Student: The target is dephospho-CoA kinase from Aquificaceae, possibly just one domain of it: MQYDWKKYEDKLKALREFLEKADALSPEVEAKLYLPGEEGAEKDAKVPYILLCYYTKENVCHKRKIELFEYYLQEDLKDLISKITSMAEEFAMEIEHSEYGGG

The starting binder is a nanobody: EVQLVESGGGLVQPGGSLRLSCTTSTSISSFDAIGWYRQAPGKQRELVASIIFDFYPEYADSMKGRFTISRDNARNTVFLEMNNLTTEDTAVYYCNAERWLSGGRSEDYWGQGTQVTVSS

In silico complex, binder last:
Amino acid sequence: MQYDWKKYEDKLKALREFLEKADALSPEVEAKLYLPGEEGAEKDAKVPYILLCYYTKENVCHKRKIELFEYYLQEDLKDLISKITSMAEEFAMEIEHSEYGGG
Amino acid sequence: EVQLVESGGGLVQPGGSLRLSCTTSTSISSFDAIGWYRQAPGKQRELVASIIFDFYPEYADSMKGRFTISRDNARNTVFLEMNNLTTEDTAVYYCNAERWLSGGRSEDYWGQGTQVTVSS
């Protein structure tokens, strides 16, 4: 859902600063924030999103996109970070189950 | 060892103003968040204001417009300017500093608190 994400520009800057810390979410899941129109962002992106990258034992990066709907950006930053951390944990668990053959 | 020392509390009449200060024993820039919580008698400790990554302030909704948080990195000090105080602002105000760790954990440091009393 598209919205005026630029009203959250300072919060997004702070979120980016957090995500750029080493092992911000976990040692195995890296995250990068993309803004619409930014270099490297998907050409058709309409809202900010986080691209998660989970590294497996073979150093293969499994990717998942989290679109930042407006209700995420209405949260206090620490609460938002906690939610993103939980999503990263769930993502890692899903990939680990896939690595074991979908059992 | 991280130490936080608050000052500036006291007695003030309704409608008055106070400025709280918190000085840290280590570089204030080493913290990811630094700010103020308060606890009134019989209530839970609640956020008042915090500065995250030295540029992004968050305020509790009830404090917006009346309170202003700021920091002076050279003096390792964070300030809370409180205006238009009411008796509902009476509480012990605590300085809090946090280092945010991986996995949603944090290292939290607390001052001993400074009493603010708003009374006619």

Where do they meet?

Tutor: All structures and outcomes here are computed, and none comes from an assay. Numbering runs sequentially along each chain, not by an antibody scheme. The site includes the target's helical stretches from D10 to F18 and L77 to E89, and loop residues from K21 to P27. The binder's CDR2 lies against the target's A14, L77 and their neighbors, while CDR3 reaches F18, K78, I81 and the loop. In CDR1, D32 pairs with the target's K21.

Student: Taking the starting design as the template, what does Y56L in CDR2 do?

Tutor: Predicted affinity is about unchanged. Leucine touches the same target residues as tyrosine, D10, K11, A14 and L77, and the binder's W100 gains contact with L77. An aromatic ring seems dispensable here. The template stays.

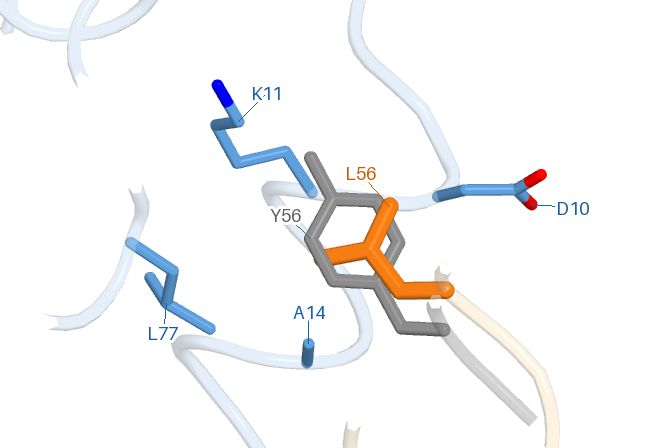
Y56L beside the target's D10, K11, A14 and L77, with the old side chain gray, the new one orange and target residues blue. Throughout, dashed lines are the polar contacts of just the one model drawn; a bond that most other predictions lack is treated as absent in the text.

Student: And Y56D?

Tutor: It brings a large predicted loss, and the model cannot place the binder reliably. A carboxylate probably suits neither the nonpolar A14 and L77 nor the acidic D10 that tyrosine touches on the target.

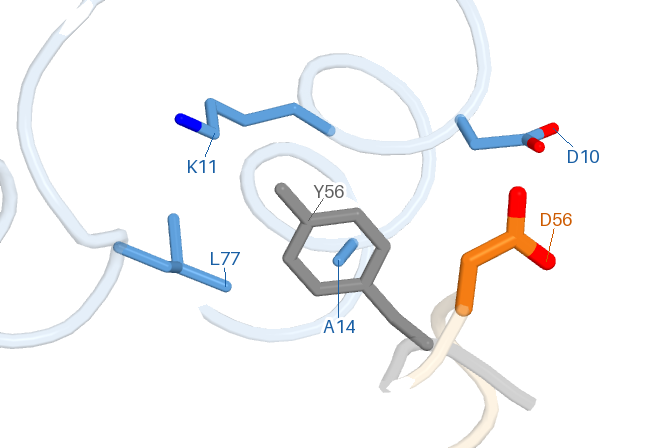
Y56D laid onto the earlier design's pose, near the target's D10, K11, A14 and L77.

Student: What about F53W, also in CDR2?

Tutor: The calculation strongly disfavors it. Phenylalanine rests against the target's A14, E17 and F18, whereas tryptophan leaves the binding position uncertain. Its double ring may be too bulky.

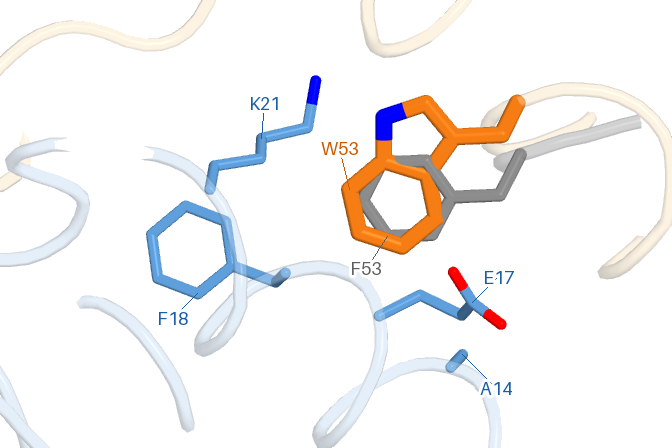
F53W with the target's A14, E17, F18 and K21.

Student: How does D32G in CDR1 fare?

Tutor: Predicted affinity falls sharply. Glycine gives up the salt bridge to the target's K21 and makes no lasting contact. A new backbone hydrogen bond from the binder's W100 to K21 apparently cannot compensate.

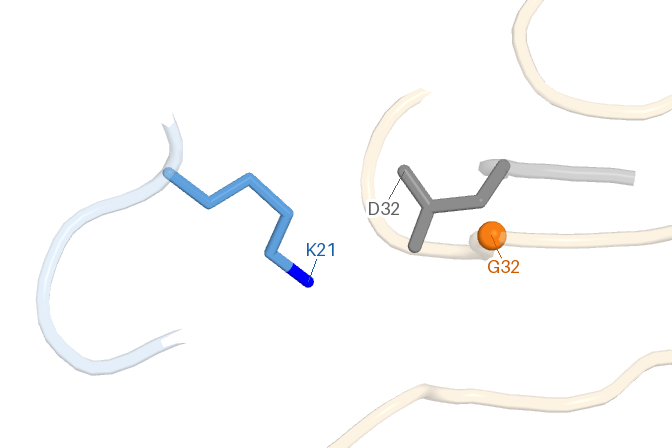
D32G with the target's K21.

Student: And W100L in CDR3?

Tutor: It is expected to be a weaker binder. Tryptophan spans the target's F18, I81 and K78, while leucine reaches only F18. It is hydrophobic but probably too small.

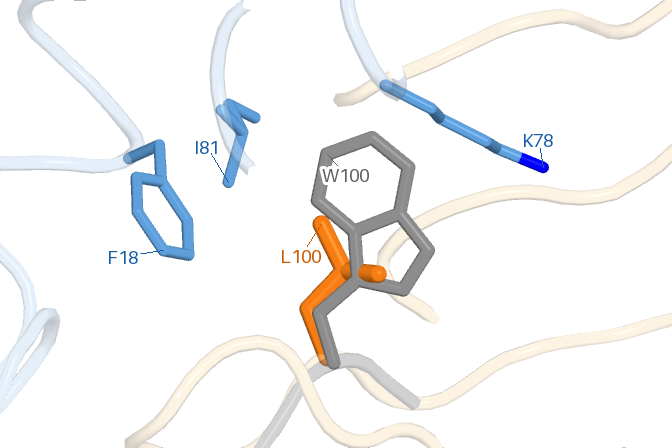
W100L with the target's F18, K78 and I81.

Student: What happens with Y56K?

Tutor: This design is far less likely to bind, by the model, and has no dependable placement. Leucine can stand in for tyrosine but neither charged residue can, suggesting that the target's patch around A14 and L77 prefers nonpolar cover.

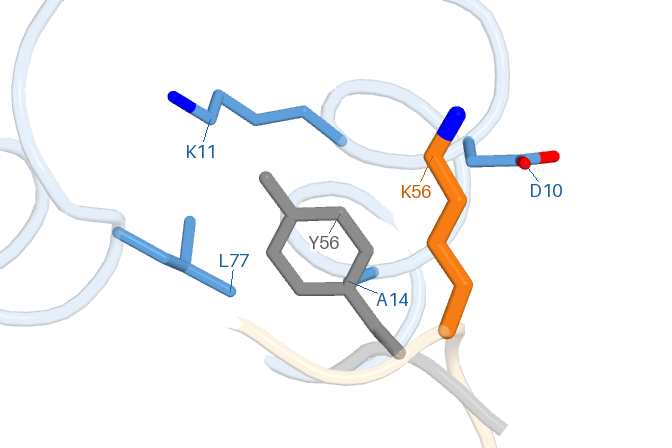
Y56K laid onto the earlier design's pose, near the target's D10, K11, A14 and L77.

Student: And D32R?

Tutor: That is a large predicted loss, with no settled binding arrangement. Arginine puts a positive charge where aspartate pairs with the target's K21, plausibly turning attraction into repulsion.

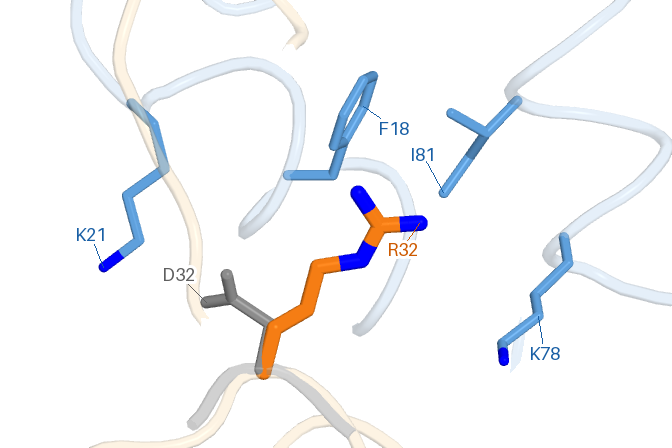
D32R with the target's F18, K21, K78 and I81.

Student: What does F55E do in CDR2?

Tutor: It is heavily disfavored by the calculation, and the binder's position becomes doubtful. Phenylalanine lies against the target's K13 and A14. Glutamate might seem a partner for that lysine, but it probably sacrifices useful nonpolar contact.

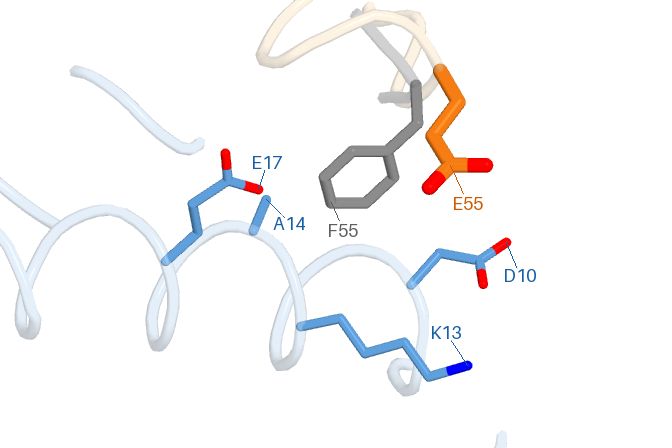
F55E with the target's D10, K13, A14 and E17.

Student: And F55M?

Tutor: Predicted affinity drops steeply. Methionine keeps the contact with the target's K13 but loses A14. Hydrophobicity alone seems insufficient, so the flat, rigid ring may be what counts.

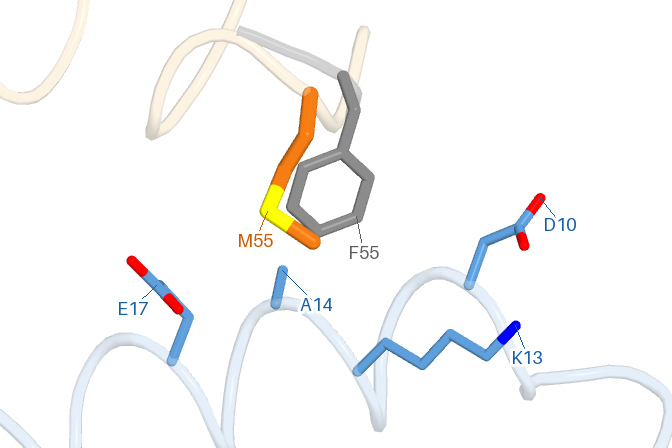
F55M with the target's D10, K13, A14 and E17.

Student: What about G103H in CDR3?

Tutor: It gives a predicted gain and becomes the template. Glycine offers only a backbone hydrogen bond to the backbone of the target's L25. Histidine keeps it, leans against S26 and P27, and hydrogen-bonds to E89. The binder's F53 also picks up the target's K21. The polar ring probably helps by engaging surface that glycine leaves unused.

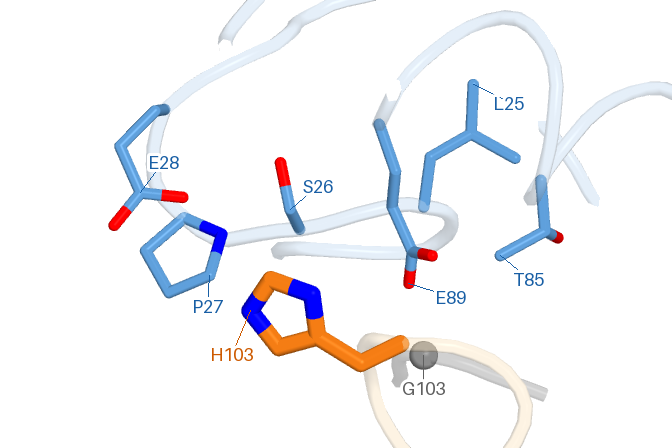
G103H with the target's L25, S26, P27, E28, T85 and E89.

Student: How does Y56D fare on this template?

Tutor: It is expected to be a much weaker binder. Aspartate holds none of tyrosine's contacts, and the binder shifts. Its I52 leaves the target's L77, and although W100 reaches L77 and F55 reaches E17, those contacts do not seem to make up the difference.

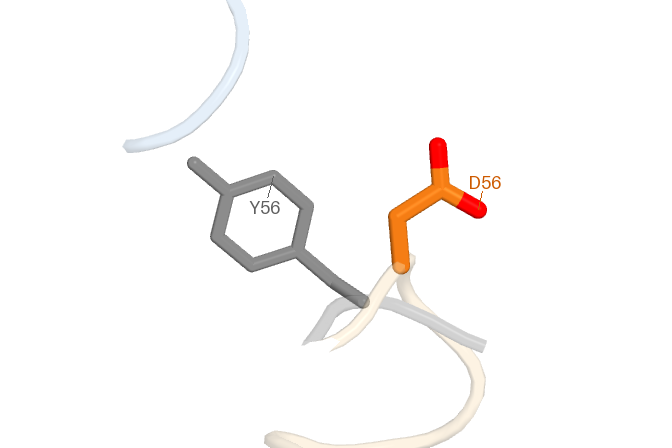
Y56D with the old binder laid onto the new pose, where no target residue is close enough to be drawn.

Student: And S102H in CDR3?

Tutor: Predicted affinity falls. In the template, serine hydrogen-bonds to the backbone of the target's D23. Histidine touches D23 and P27 without that bond, and the binder's F53 loses K21. The small hydroxyl may be worth more than the extra surface.

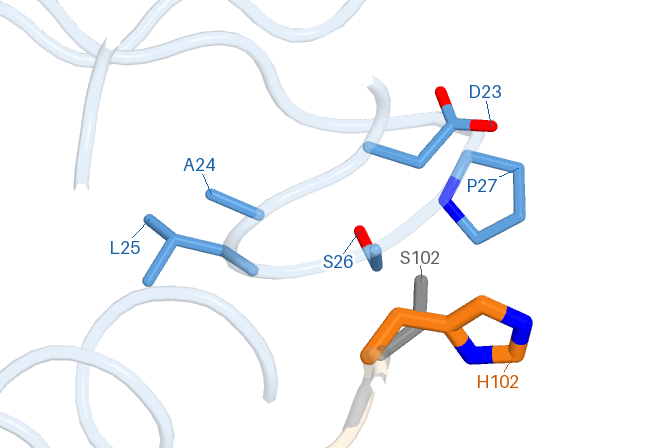
S102H with the target's D23, A24, L25, S26 and P27.

Student: What does W100T do?

Tutor: The predicted loss is large. Threonine abandons the target's F18, K78 and I81 and only grazes K21. The binder's H103 also loses L25, S26 and E89, so tryptophan may help position the rest of CDR3.

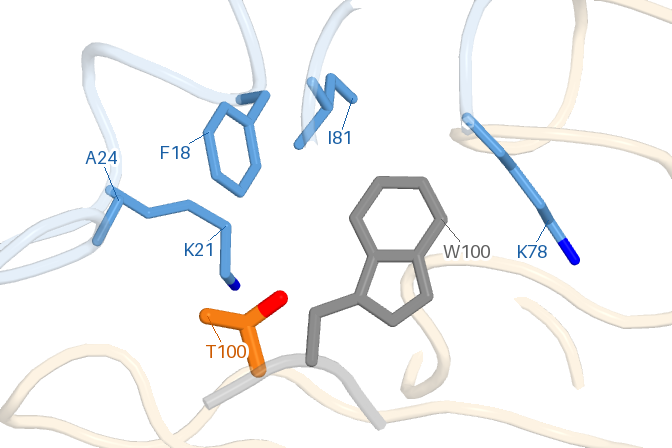
W100T with the target's F18, K21, A24, K78 and I81.

Student: And F53A?

Tutor: By the model, it is less likely to bind. Alanine retains the target's A14 but cannot reach E17, F18 or K21, probably leaving the ring's space empty.

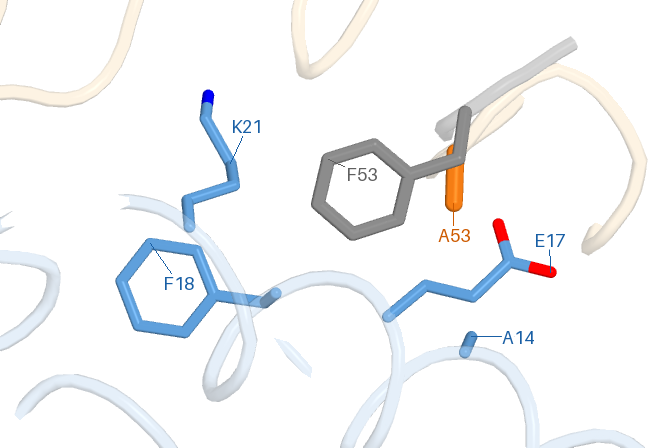
F53A with the target's A14, E17, F18 and K21.

Student: What about S102K?

Tutor: The calculation disfavors it strongly. Lysine touches the target's D23 but forms no salt bridge and loses serine's hydrogen bond. The binder's H103 loses its backbone bond to L25 as well. A long side chain here may disturb the fit between the two loops.

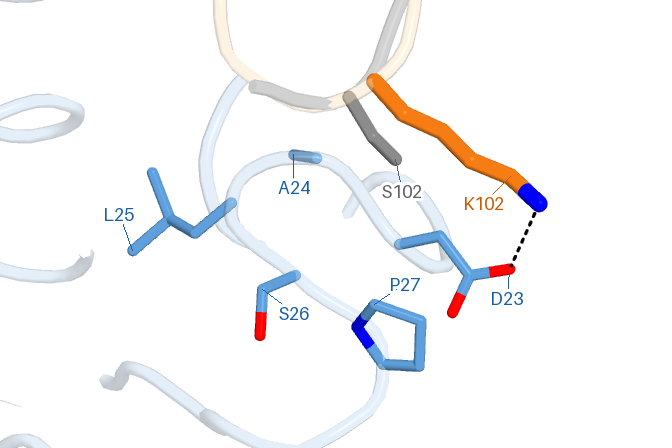
S102K with the target's D23, A24, L25, S26 and P27.

Student: How does W100Y compare?

Tutor: Predicted affinity falls a long way. Tyrosine keeps the target's F18 but loses K78 and I81. The binder's S102 loses its bond to D23, and H103 switches its backbone bond from L25 to A24. Tryptophan's breadth seems to matter, beyond simply being aromatic.

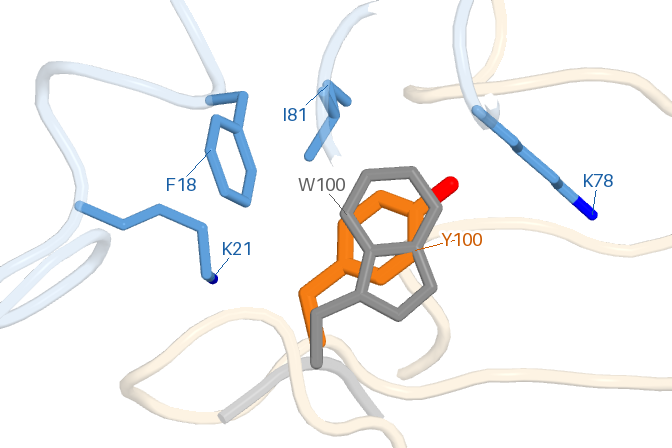
W100Y with the target's F18, K21, K78 and I81.

Student: And F53Y?

Tutor: It is expected to be a stronger binder and becomes the template. Tyrosine keeps the target's A14, E17 and F18, though not K21. Elsewhere, the binder's W100 gains a backbone hydrogen bond to K21 and S106 bonds to K78, while E58 loses some contact with L77. The added hydroxyl shows no bond of its own, so the contacts do not fully explain the gain.

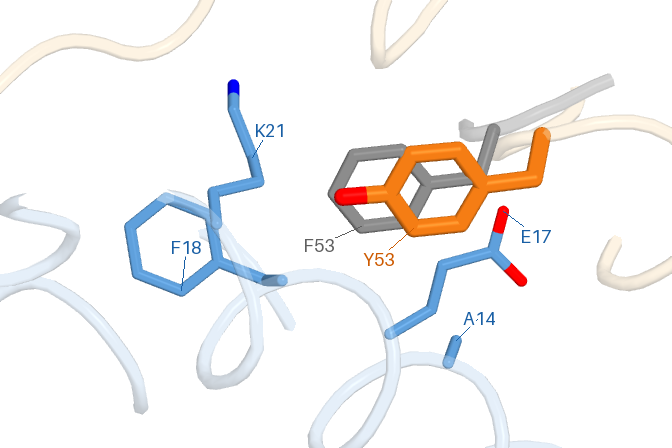
F53Y with the target's A14, E17, F18 and K21.

Student: What happens with D32Q?

Tutor: This is a large predicted loss. Glutamine makes no steady contact, so the salt bridge to the target's K21 disappears. So do the binder's hydrogen bonds from W100 to K21 and from H103 to L25 and E89. With glycine and arginine also disfavored, the negative charge looks important.

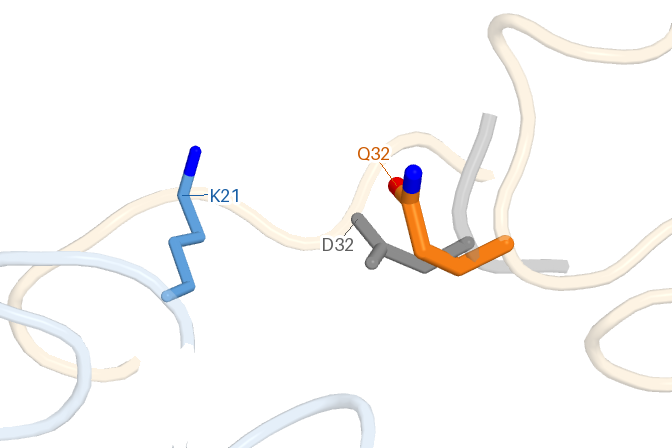
D32Q with the target's K21.

Student: Which design is best overall?

Tutor: The one carrying G103H and F53Y. It is far more likely to bind than the start, by the model, and its interface is predicted with confidence: EVQLVESGGGLVQPGGSLRLSCTTSTSISSFDAIGWYRQAPGKQRELVASIIYDFYPEYADSMKGRFTISRDNARNTVFLEMNNLTTEDTAVYYCNAERWLSHGRSEDYWGQGTQVTVSS

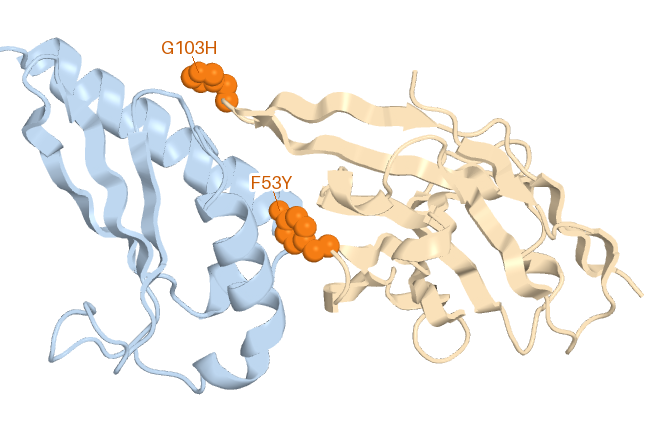
The final complex, with the target pale blue, the binder pale orange and side chains that differ from the start as orange spheres.

Student: So what does this target want from a binder?

Tutor: The predictions favor aspartate at binder position 32, opposite the target's K21, and tryptophan at 100, spanning F18, L77, K78 and I81. Along the helix bearing A14, they favor tyrosine at 53, phenylalanine at 55, and tyrosine or leucine at 56. At the target's loop, they favor serine at 102 for the D23 backbone and histidine at 103 for L25 to P27 and nearby E89. The binder's I52, E58, E98 and S106 also contact the target, but no mutation tests them. The calculation disfavors removing or reversing the charge at 32, tryptophan or alanine at 53, glutamate or methionine at 55, charge at 56, smaller side chains at 100 and bulkier ones at 102.